Fitting an antibody to the nonpolar and acidic surface of LSm5

The site considered here on U6 snRNA-associated Sm-like protein LSm5 posed a mixed chemical problem. Its strands displayed nonpolar side chains, while a nearby helix and loop carried acidic ones. Covering nonpolar surface is generally favorable, but taking water away from a carboxylate is costly unless a polar partner replaces it. The binder was an antibody Fv, made of heavy-chain and light-chain variable domains.

Target sequence: MAATPATNPSQLLPLELVDKCIGSRIHIVMKNDKEIVGTLLGFDDFVNMVLEDVTEFEITPEGRRITKLDQILLNGNNITMLIPGGEGPEV

Starting design: VH: EVQLVQSGAEVKKPGSSVKVSCKASGGSFRFSAISWVRQAPGQGLEWMGGIMIIFDTANYAQKFQGRVTITADESTSTAYMELSSLRSEDTAVYYCARSLPPYSPRLDSWGQGTLVTVSS VL: NFMLTQPHSVSESPGKTVTISCTRSSGSIGSNNVYWYQQRPGSAPTTVIYRNSMRASGVPDRFSGSIDSSSNSASLTISGLKTEDEADYYCQSADSSETILVFGGGTKLTVL

A model of the two together, with the target as the first chain:
Amino acid sequence: MAATPATNPSQLLPLELVDKCIGSRIHIVMKNDKEIVGTLLGFDDFVNMVLEDVTEFEITPEGRRITKLDQILLNGNNITMLIPGGEGPEV
Amino acid sequence: EVQLVQSGAEVKKPGSSVKVSCKASGGSFRFSAISWVRQAPGQGLEWMGGIMIIFDTANYAQKFQGRVTITADESTSTAYMELSSLRSEDTAVYYCARSLPPYSPRLDSWGQGTLVTVSS
Amino acid sequence: NFMLTQPHSVSESPGKTVTISCTRSSGSIGSNNVYWYQQRPGSAPTTVIYRNSMRASGVPDRFSGSIDSSSNSASLTISGLKTEDEADYYCQSADSSETILVFGGGTKLTVL
């Protein structure tokens, strides 16, 4: 029997590990290949996240674009990977 | 981290209204929800309602529907709870508490409480 | 639109184990996470257990939370009971939309 496809990020994520990241830096890879690094302030069971001190990384044909943001509310449906700690692509 | 500081104690007469404030500092007010929870003397905690700040959307417990209004002012990072048509049974400590993000049911920070006394 | 029912009081001797139940009146206890708060006289509540079984920071590992689908209830268990555990304990959950919060009636724990 084929596995049921996962459509909700909270079904794929060990929420206990995400919870340990509250107050710490987290590195997020988005469905659109943008990457986000920020301090995790909180999240819910849908893996919506509030981050602060955010750096966004985008790969464009002209190279890497880096954007600084103060605080964001990130929709969990747009997340493909979560990496505790780190400073994003290339350190 | 986040701190919630409430307005001072109040003494009110039956039939009047009270408005309690809750000022947040630290954290993220914009992306939070603020709940109001009361506790009558010797009684348990009772959720009255809450407001999701970014959506400007308040939800109320059925018991308080029609008597309570919860609002927020993002420019001052302050939430308000107004309870009208006061009765002696409304004598209680009123707490504000925060959830982050708005749909999180965890109340992870609490104000100090505001005593409202309703007496004739 | 549901209620959470707790015993009004429980008591037990130091060093023993106590369990405080929290029974949901309608819908499944497992549909929404359960949170547990401790409240001492004159103070605001503080979180002890979140997401059914996770201990909040600084909470001793003798505190534990669990869910029992067959009784439609959550439980807070305190082992190795100490006199400083004397407090009121509240369970809390939310409706399916996660916008309406519900507290249990509270349980006074006495350590004799």

All structures and effects on binding were computed from predictions of the interface, and none was measured. Residues are numbered sequentially along each chain, without an antibody numbering scheme.

In the starting model, heavy-chain Phe31, Leu100 and Pro101 covered the target strands around Leu41, Val50 and Leu73. Light-chain Asn33, Tyr50 and Arg51 met the target's Asp19 and Asp45. Each round was built on and compared with the best design so far, called the template.

With heavy-chain p.Phe55Tyr and p.Leu100Phe, the first variant was predicted to rank above the starting design. In the CDR-H3 loop, Phe100 kept leucine's contacts with target Leu41 and Val50 and also reached Gly42, where the absence of a side chain may have left room for a ring. Tyr55 grazed target Leu73, whereas Phe55 had lacked a steady contact, and heavy-chain Gly27 lost its backbone hydrogen bond to target Gln71. Neither change could be credited alone, and both entered the template.

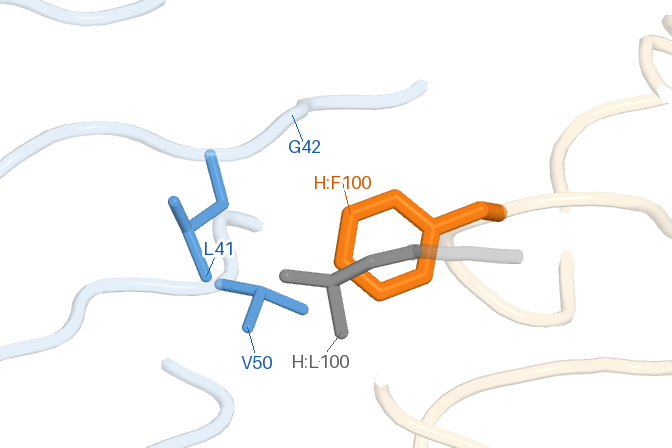
Heavy-chain p.Leu100Phe, with the old side chain in gray, the new one in orange, and target Leu41, Gly42 and Val50 in blue. In every panel, a dashed line is a polar contact in that particular model; only those that persist from model to model count as bonds in the text.

Round two introduced heavy-chain p.Pro101Asn and p.Ser104Asp, and the computed outcome was a steep decline. Pro101 had rested against target Gly42, Phe43 and Val50, while Ser104 had brushed Asp44. The variant could not be placed reliably. A polar amide on nonpolar surface and a new acid beside Asp44 were both plausible liabilities.

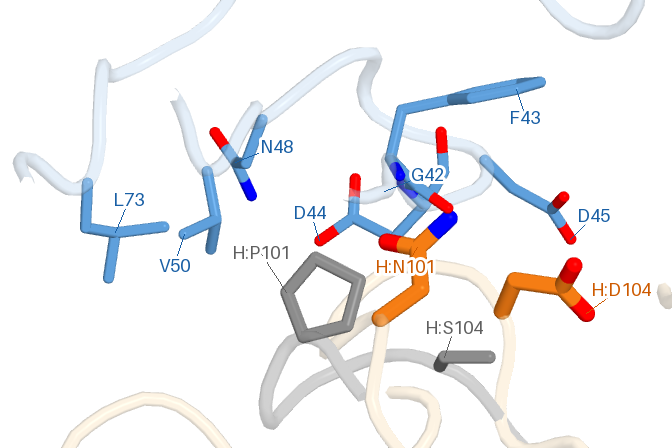
Heavy-chain p.Pro101Asn and p.Ser104Asp, laid onto the template's pose near target Gly42, Phe43, Asp44 and Val50.

In round three, heavy-chain p.Pro101Ser alone strongly disfavored predicted binding. Again no dependable arrangement emerged, so replacing this proline was enough to do the damage. Its ring probably supplied both nonpolar contact with target Phe43 and Val50 and a backbone restraint that serine could not provide.

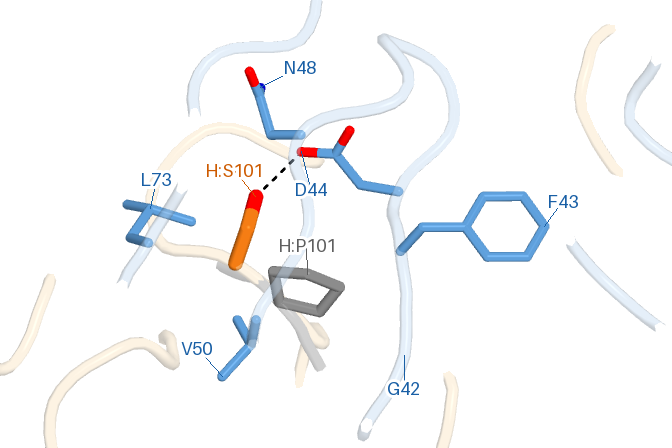
Heavy-chain p.Pro101Ser beside target Gly42, Phe43 and Val50.

With heavy-chain p.Ser28Ile and p.Phe100Leu, round four was predicted to rank alongside the template, which was retained. Ile28 exchanged serine's hydrogen bond to target Gln71 for packing against Leu41 and Gln71, while Leu100 lost Gly42. The binder shifted, bringing heavy-chain Pro101 against target Asn48 and Leu73, and heavy-chain Ser104 against Asp44. Gains and losses may have cancelled.

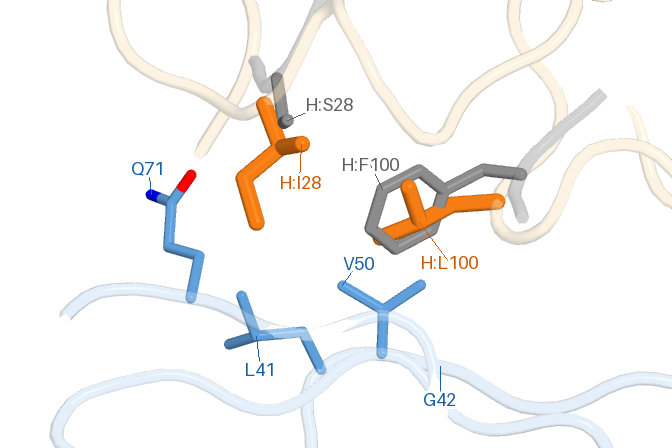
Heavy-chain p.Phe100Leu and p.Ser28Ile with target Leu41, Gly42, Val50 and Gln71.

Round five paired heavy-chain p.Phe31Met with light-chain p.Glu98Val, and modelled binding declined. Met31 touched the same target residues as the ring had, while Val98 kept contact with target Phe46 and removed a negative charge near Asp45. Elsewhere, light-chain Asn33 and Tyr35 gained contacts with Asp45 and heavy-chain Pro102 with Leu73, but heavy-chain Tyr103 left Phe46. These contacts did not clearly explain the decline, although flexible methionine may have fitted less snugly.

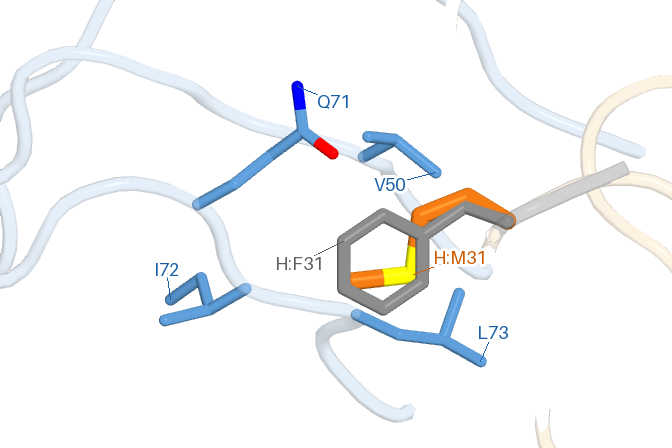
Heavy-chain p.Phe31Met against target Val50, Gln71, Ile72 and Leu73.

Heavy-chain p.Phe100Leu and p.Tyr103Gly, in round six, had a neutral influence on predicted binding and were not kept. Leu100 held target Leu41 and Val50 but not Gly42, and Gly103 gave up tyrosine's contact with target Phe46. Heavy-chain Pro101 traded Gly42 for Asn48. Both aromatic rings thus appeared dispensable in this combination.

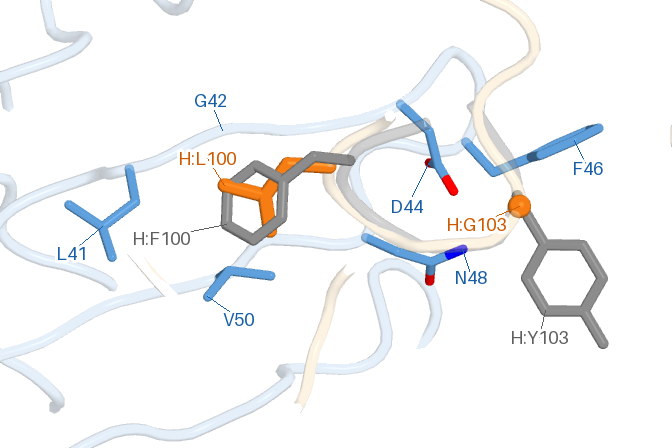
Heavy-chain p.Phe100Leu and p.Tyr103Gly near target Leu41, Gly42, Phe46 and Val50.

With heavy-chain p.Phe100Val and p.Pro101Val, round seven was expected to bind far less well than the template. Val100 reached only target Gly42, losing Leu41 and Val50, and Val101 touched Asp44 in place of Gly42. The binder shifted, and new contacts from heavy-chain Pro102 to target Leu73 and light-chain Arg51 to target Leu15 did not compensate. Nonpolar character alone seemed insufficient, with reach and loop shape probably mattering too.

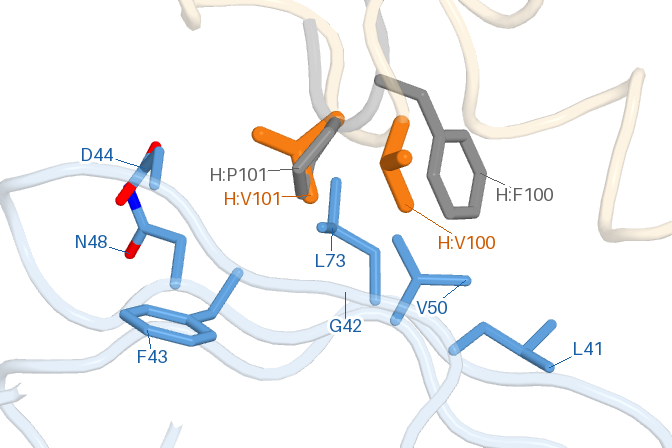
Heavy-chain p.Pro101Val and p.Phe100Val with target Leu41, Gly42, Phe43, Asp44 and Val50.

Round eight combined heavy-chain p.Ser104Arg with light-chain p.Arg51Trp, and the predicted result was a large decline. Arg51 had formed salt bridges with target Asp19 and Asp45 and leaned on Phe43, whereas Ser104 had only skimmed Asp44. The new geometry was uncertain, but losing a positive charge between those acids was a likely cause.

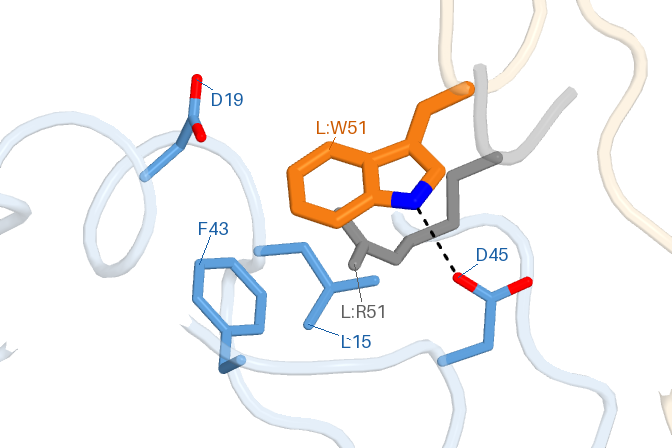
Light-chain p.Arg51Trp among target Leu15, Asp19, Phe43 and Asp45.

Light-chain p.Tyr50Asn and p.Arg51Leu, in round nine, heavily disfavored computed binding. The framework residue Tyr50 had lain against target Asp19 and hydrogen-bonded to it, alongside the salt bridge from Arg51. No trustworthy complex resulted. Asparagine may have been too short to reach, and leucine could not pair with a carboxylate.

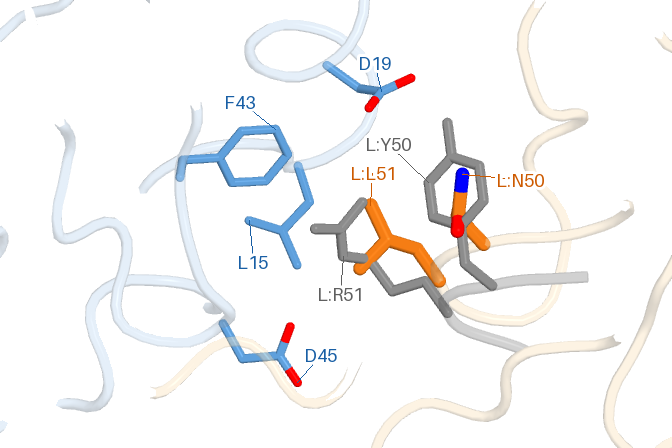
Light-chain p.Arg51Leu and p.Tyr50Asn near target Leu15, Asp19, Phe43 and Asp45.

With heavy-chain p.Ser28Val, round ten ranked level with the template in predicted binding. This CDR-H1 position went from hydrogen bonding with target Gln71 to packing against it, apparently an even trade. The template kept serine.

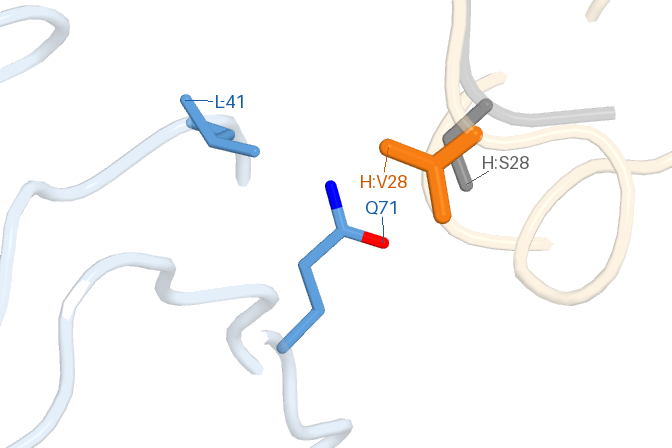
Heavy-chain p.Ser28Val beside target Leu41 and Gln71.

Round eleven made the changes heavy-chain p.Pro101Trp and light-chain p.Glu98Lys, and expected binding fell sharply. The binder had no convincing placement. Tryptophan was probably ill suited to proline's close seat on target Gly42, Phe43 and Val50. Lysine removed a like charge near target Asp45, but its effect could not be separated.

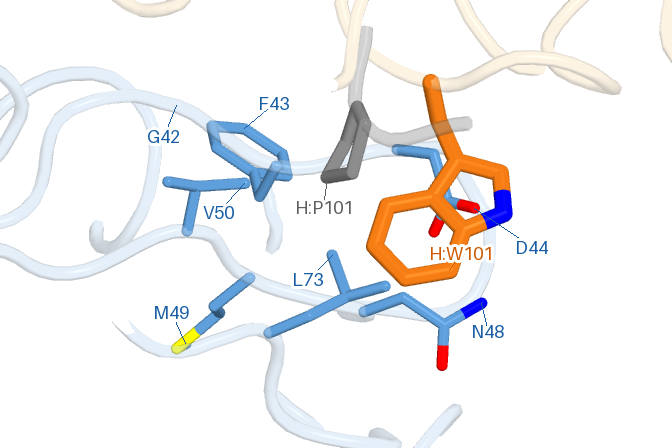
Heavy-chain p.Pro101Trp with target Gly42, Phe43, Asn48 and Val50.

In round twelve, heavy-chain p.Phe100Tyr and p.Pro102Asp weighed strongly against modelled binding. Phe100 had covered target Leu41, Gly42 and Val50, and Pro102 had lightly touched Leu73. The new contacts could not be established. Burying a hydroxyl, placing a charge near nonpolar surface or loosening the loop could each have contributed.

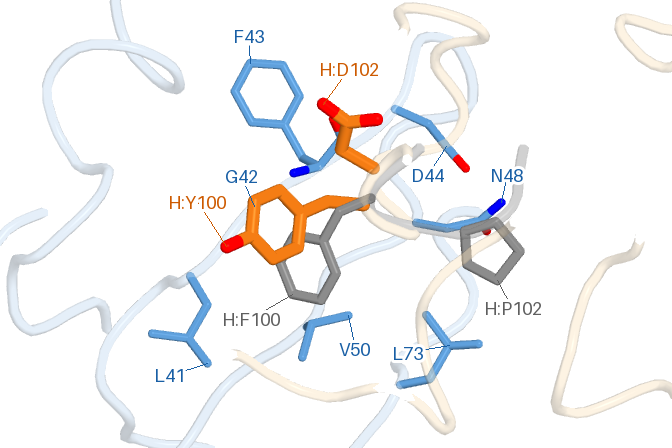
Heavy-chain p.Phe100Tyr and p.Pro102Asp, laid onto the template's pose near target Leu41, Gly42, Val50 and Leu73.

With heavy-chain p.Ser28Arg and p.Tyr55Ala, round thirteen was predicted to rank far below the template. No reliable binding mode was found. Ser28 had hydrogen-bonded to target Gln71 and Tyr55 had scarcely reached Leu73, modest contacts that did not explain so large a loss.

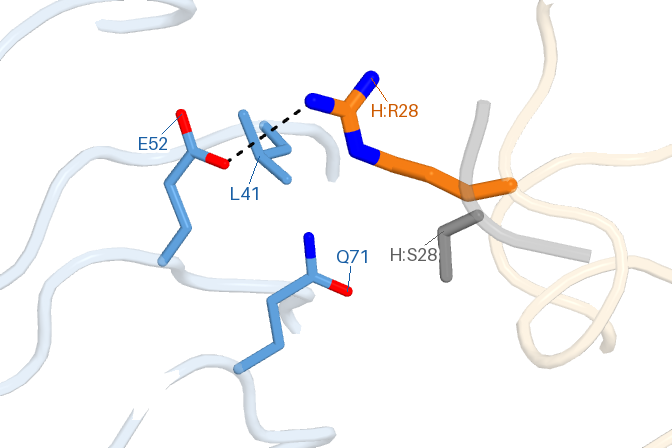
Heavy-chain p.Ser28Arg near target Leu41, Glu52 and Gln71.

Round fourteen brought heavy-chain p.Tyr55Phe and light-chain p.Asn33Leu, and the computed outcome was a decline. Either ring at position 55 merely grazed target Leu73. Leu33, however, pressed against target Asp45 where asparagine had offered a hydrogen bond. Covering a carboxylate without that bond was a plausible cost, though the lost tyrosine hydroxyl could also have mattered.

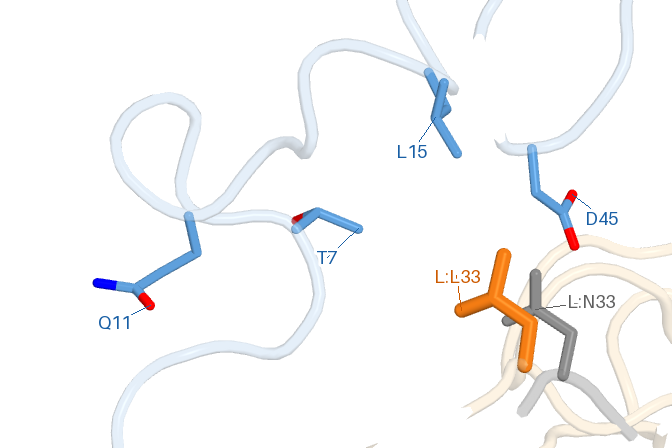
Light-chain p.Asn33Leu with target Thr7, Gln11, Leu15 and Asp45.

Heavy-chain p.Phe100Leu and p.Pro102Tyr, in round fifteen, greatly disfavored predicted binding and left the binder's position unresolved. Leu100 had been tolerated in earlier rounds, so suspicion fell on position 102. Because Pro102 had made only marginal contact with target Leu73, its role may have been to shape the loop.

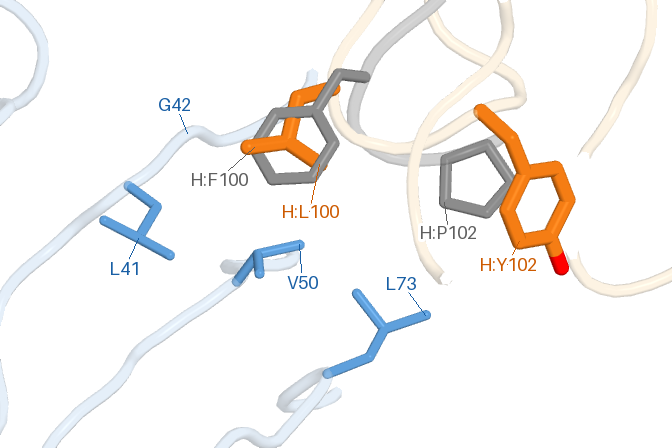
Heavy-chain p.Phe100Leu and p.Pro102Tyr beside target Leu41, Gly42, Val50 and Leu73.

With heavy-chain p.Phe31Ile alone, round sixteen fell far below the template in modelled binding. Phe31 had spanned target Val50, Gln71, Ile72 and Leu73, and the variant gave no credible complex. Isoleucine is shorter and branches near the backbone, so it probably could not cover a patch that phenylalanine, and even methionine, had reached.

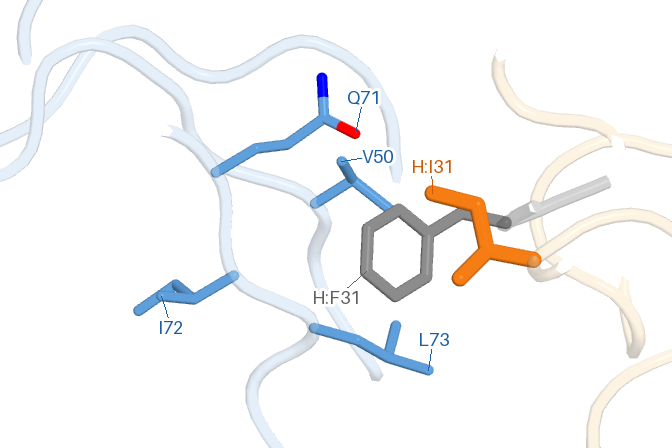
Heavy-chain p.Phe31Ile near target Val50, Gln71, Ile72 and Leu73.

Round seventeen introduced light-chain p.Glu98His, and the predicted outcome was an improvement. In CDR-L3, Glu98 had rested on target Phe46 while holding its negative charge close to Asp45. His98 packed against both. Mostly uncharged and aromatic, histidine likely relieved the repulsion while suiting the neighboring ring. This change joined the template.

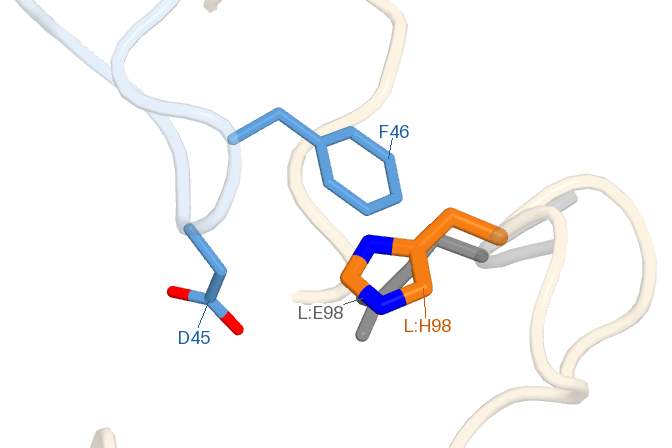
Light-chain p.Glu98His beside target Asp45 and Phe46.

In round eighteen, heavy-chain p.Ser28Val and p.Ile54Val favored computed binding, and both were kept. Val28 again replaced the hydrogen bond to target Gln71 with packing, while position 54 only brushed target Leu73 before and after. The contacts did not explain the gain. Since Val28 alone had been neutral on the earlier template, the benefit may have come from Val54 or from the combination of residues now present.

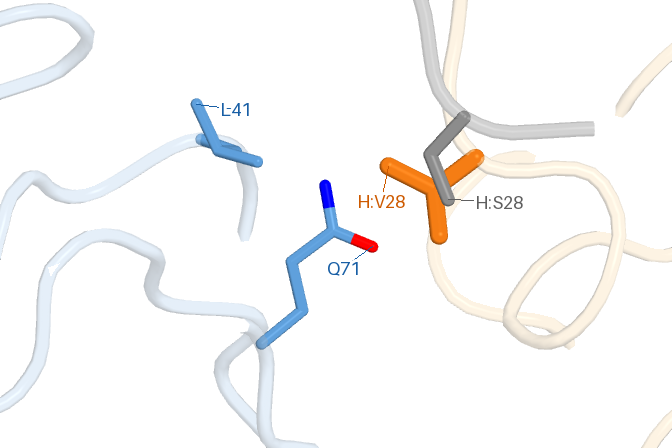
Heavy-chain p.Ser28Val with target Leu41 and Gln71.

That variant was the best of the series, carrying heavy-chain p.Ser28Val, p.Ile54Val, p.Phe55Tyr and p.Leu100Phe with light-chain p.Glu98His. It ranked far above the start in predicted binding, and its interface was modelled with moderate confidence.

Final design: VH: EVQLVQSGAEVKKPGSSVKVSCKASGGVFRFSAISWVRQAPGQGLEWMGGIMIVYDTANYAQKFQGRVTITADESTSTAYMELSSLRSEDTAVYYCARSFPPYSPRLDSWGQGTLVTVSS VL: NFMLTQPHSVSESPGKTVTISCTRSSGSIGSNNVYWYQQRPGSAPTTVIYRNSMRASGVPDRFSGSIDSSSNSASLTISGLKTEDEADYYCQSADSSHTILVFGGGTKLTVL

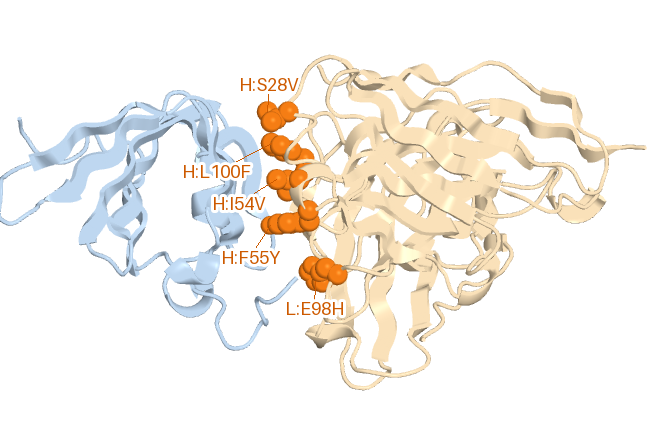
The whole final complex, with the target in pale blue, the binder in pale orange and side chains that differ from the start as orange spheres.

Over the target's strands, the predictions favored nonpolar residues of particular shapes. Heavy-chain Phe31 on Val50 and Gln71 to Leu73, and heavy-chain Pro101 on Gly42, Phe43 and Val50, had the clearest support from single changes. Paired changes suggested keeping heavy-chain Pro102, with phenylalanine or leucine at position 100 to reach target Leu41 and Val50. Heavy-chain position 28 accepted serine, valine or isoleucine, and Tyr103 appeared optional.

At the acidic patch, the predictions favored light-chain Arg51 and Tyr50 facing target Asp19, and a hydrogen-bonding light-chain Asn33 at Asp45, although these were only changed in pairs. At light-chain position 98 they preferred histidine to glutamate beside target Asp45 and Phe46. They argued against replacing the CDR-H3 prolines, putting short branched residues at heavy-chain positions 31 or 100, and meeting the target's carboxylates with another acid or with nonpolar groups in place of polar partners.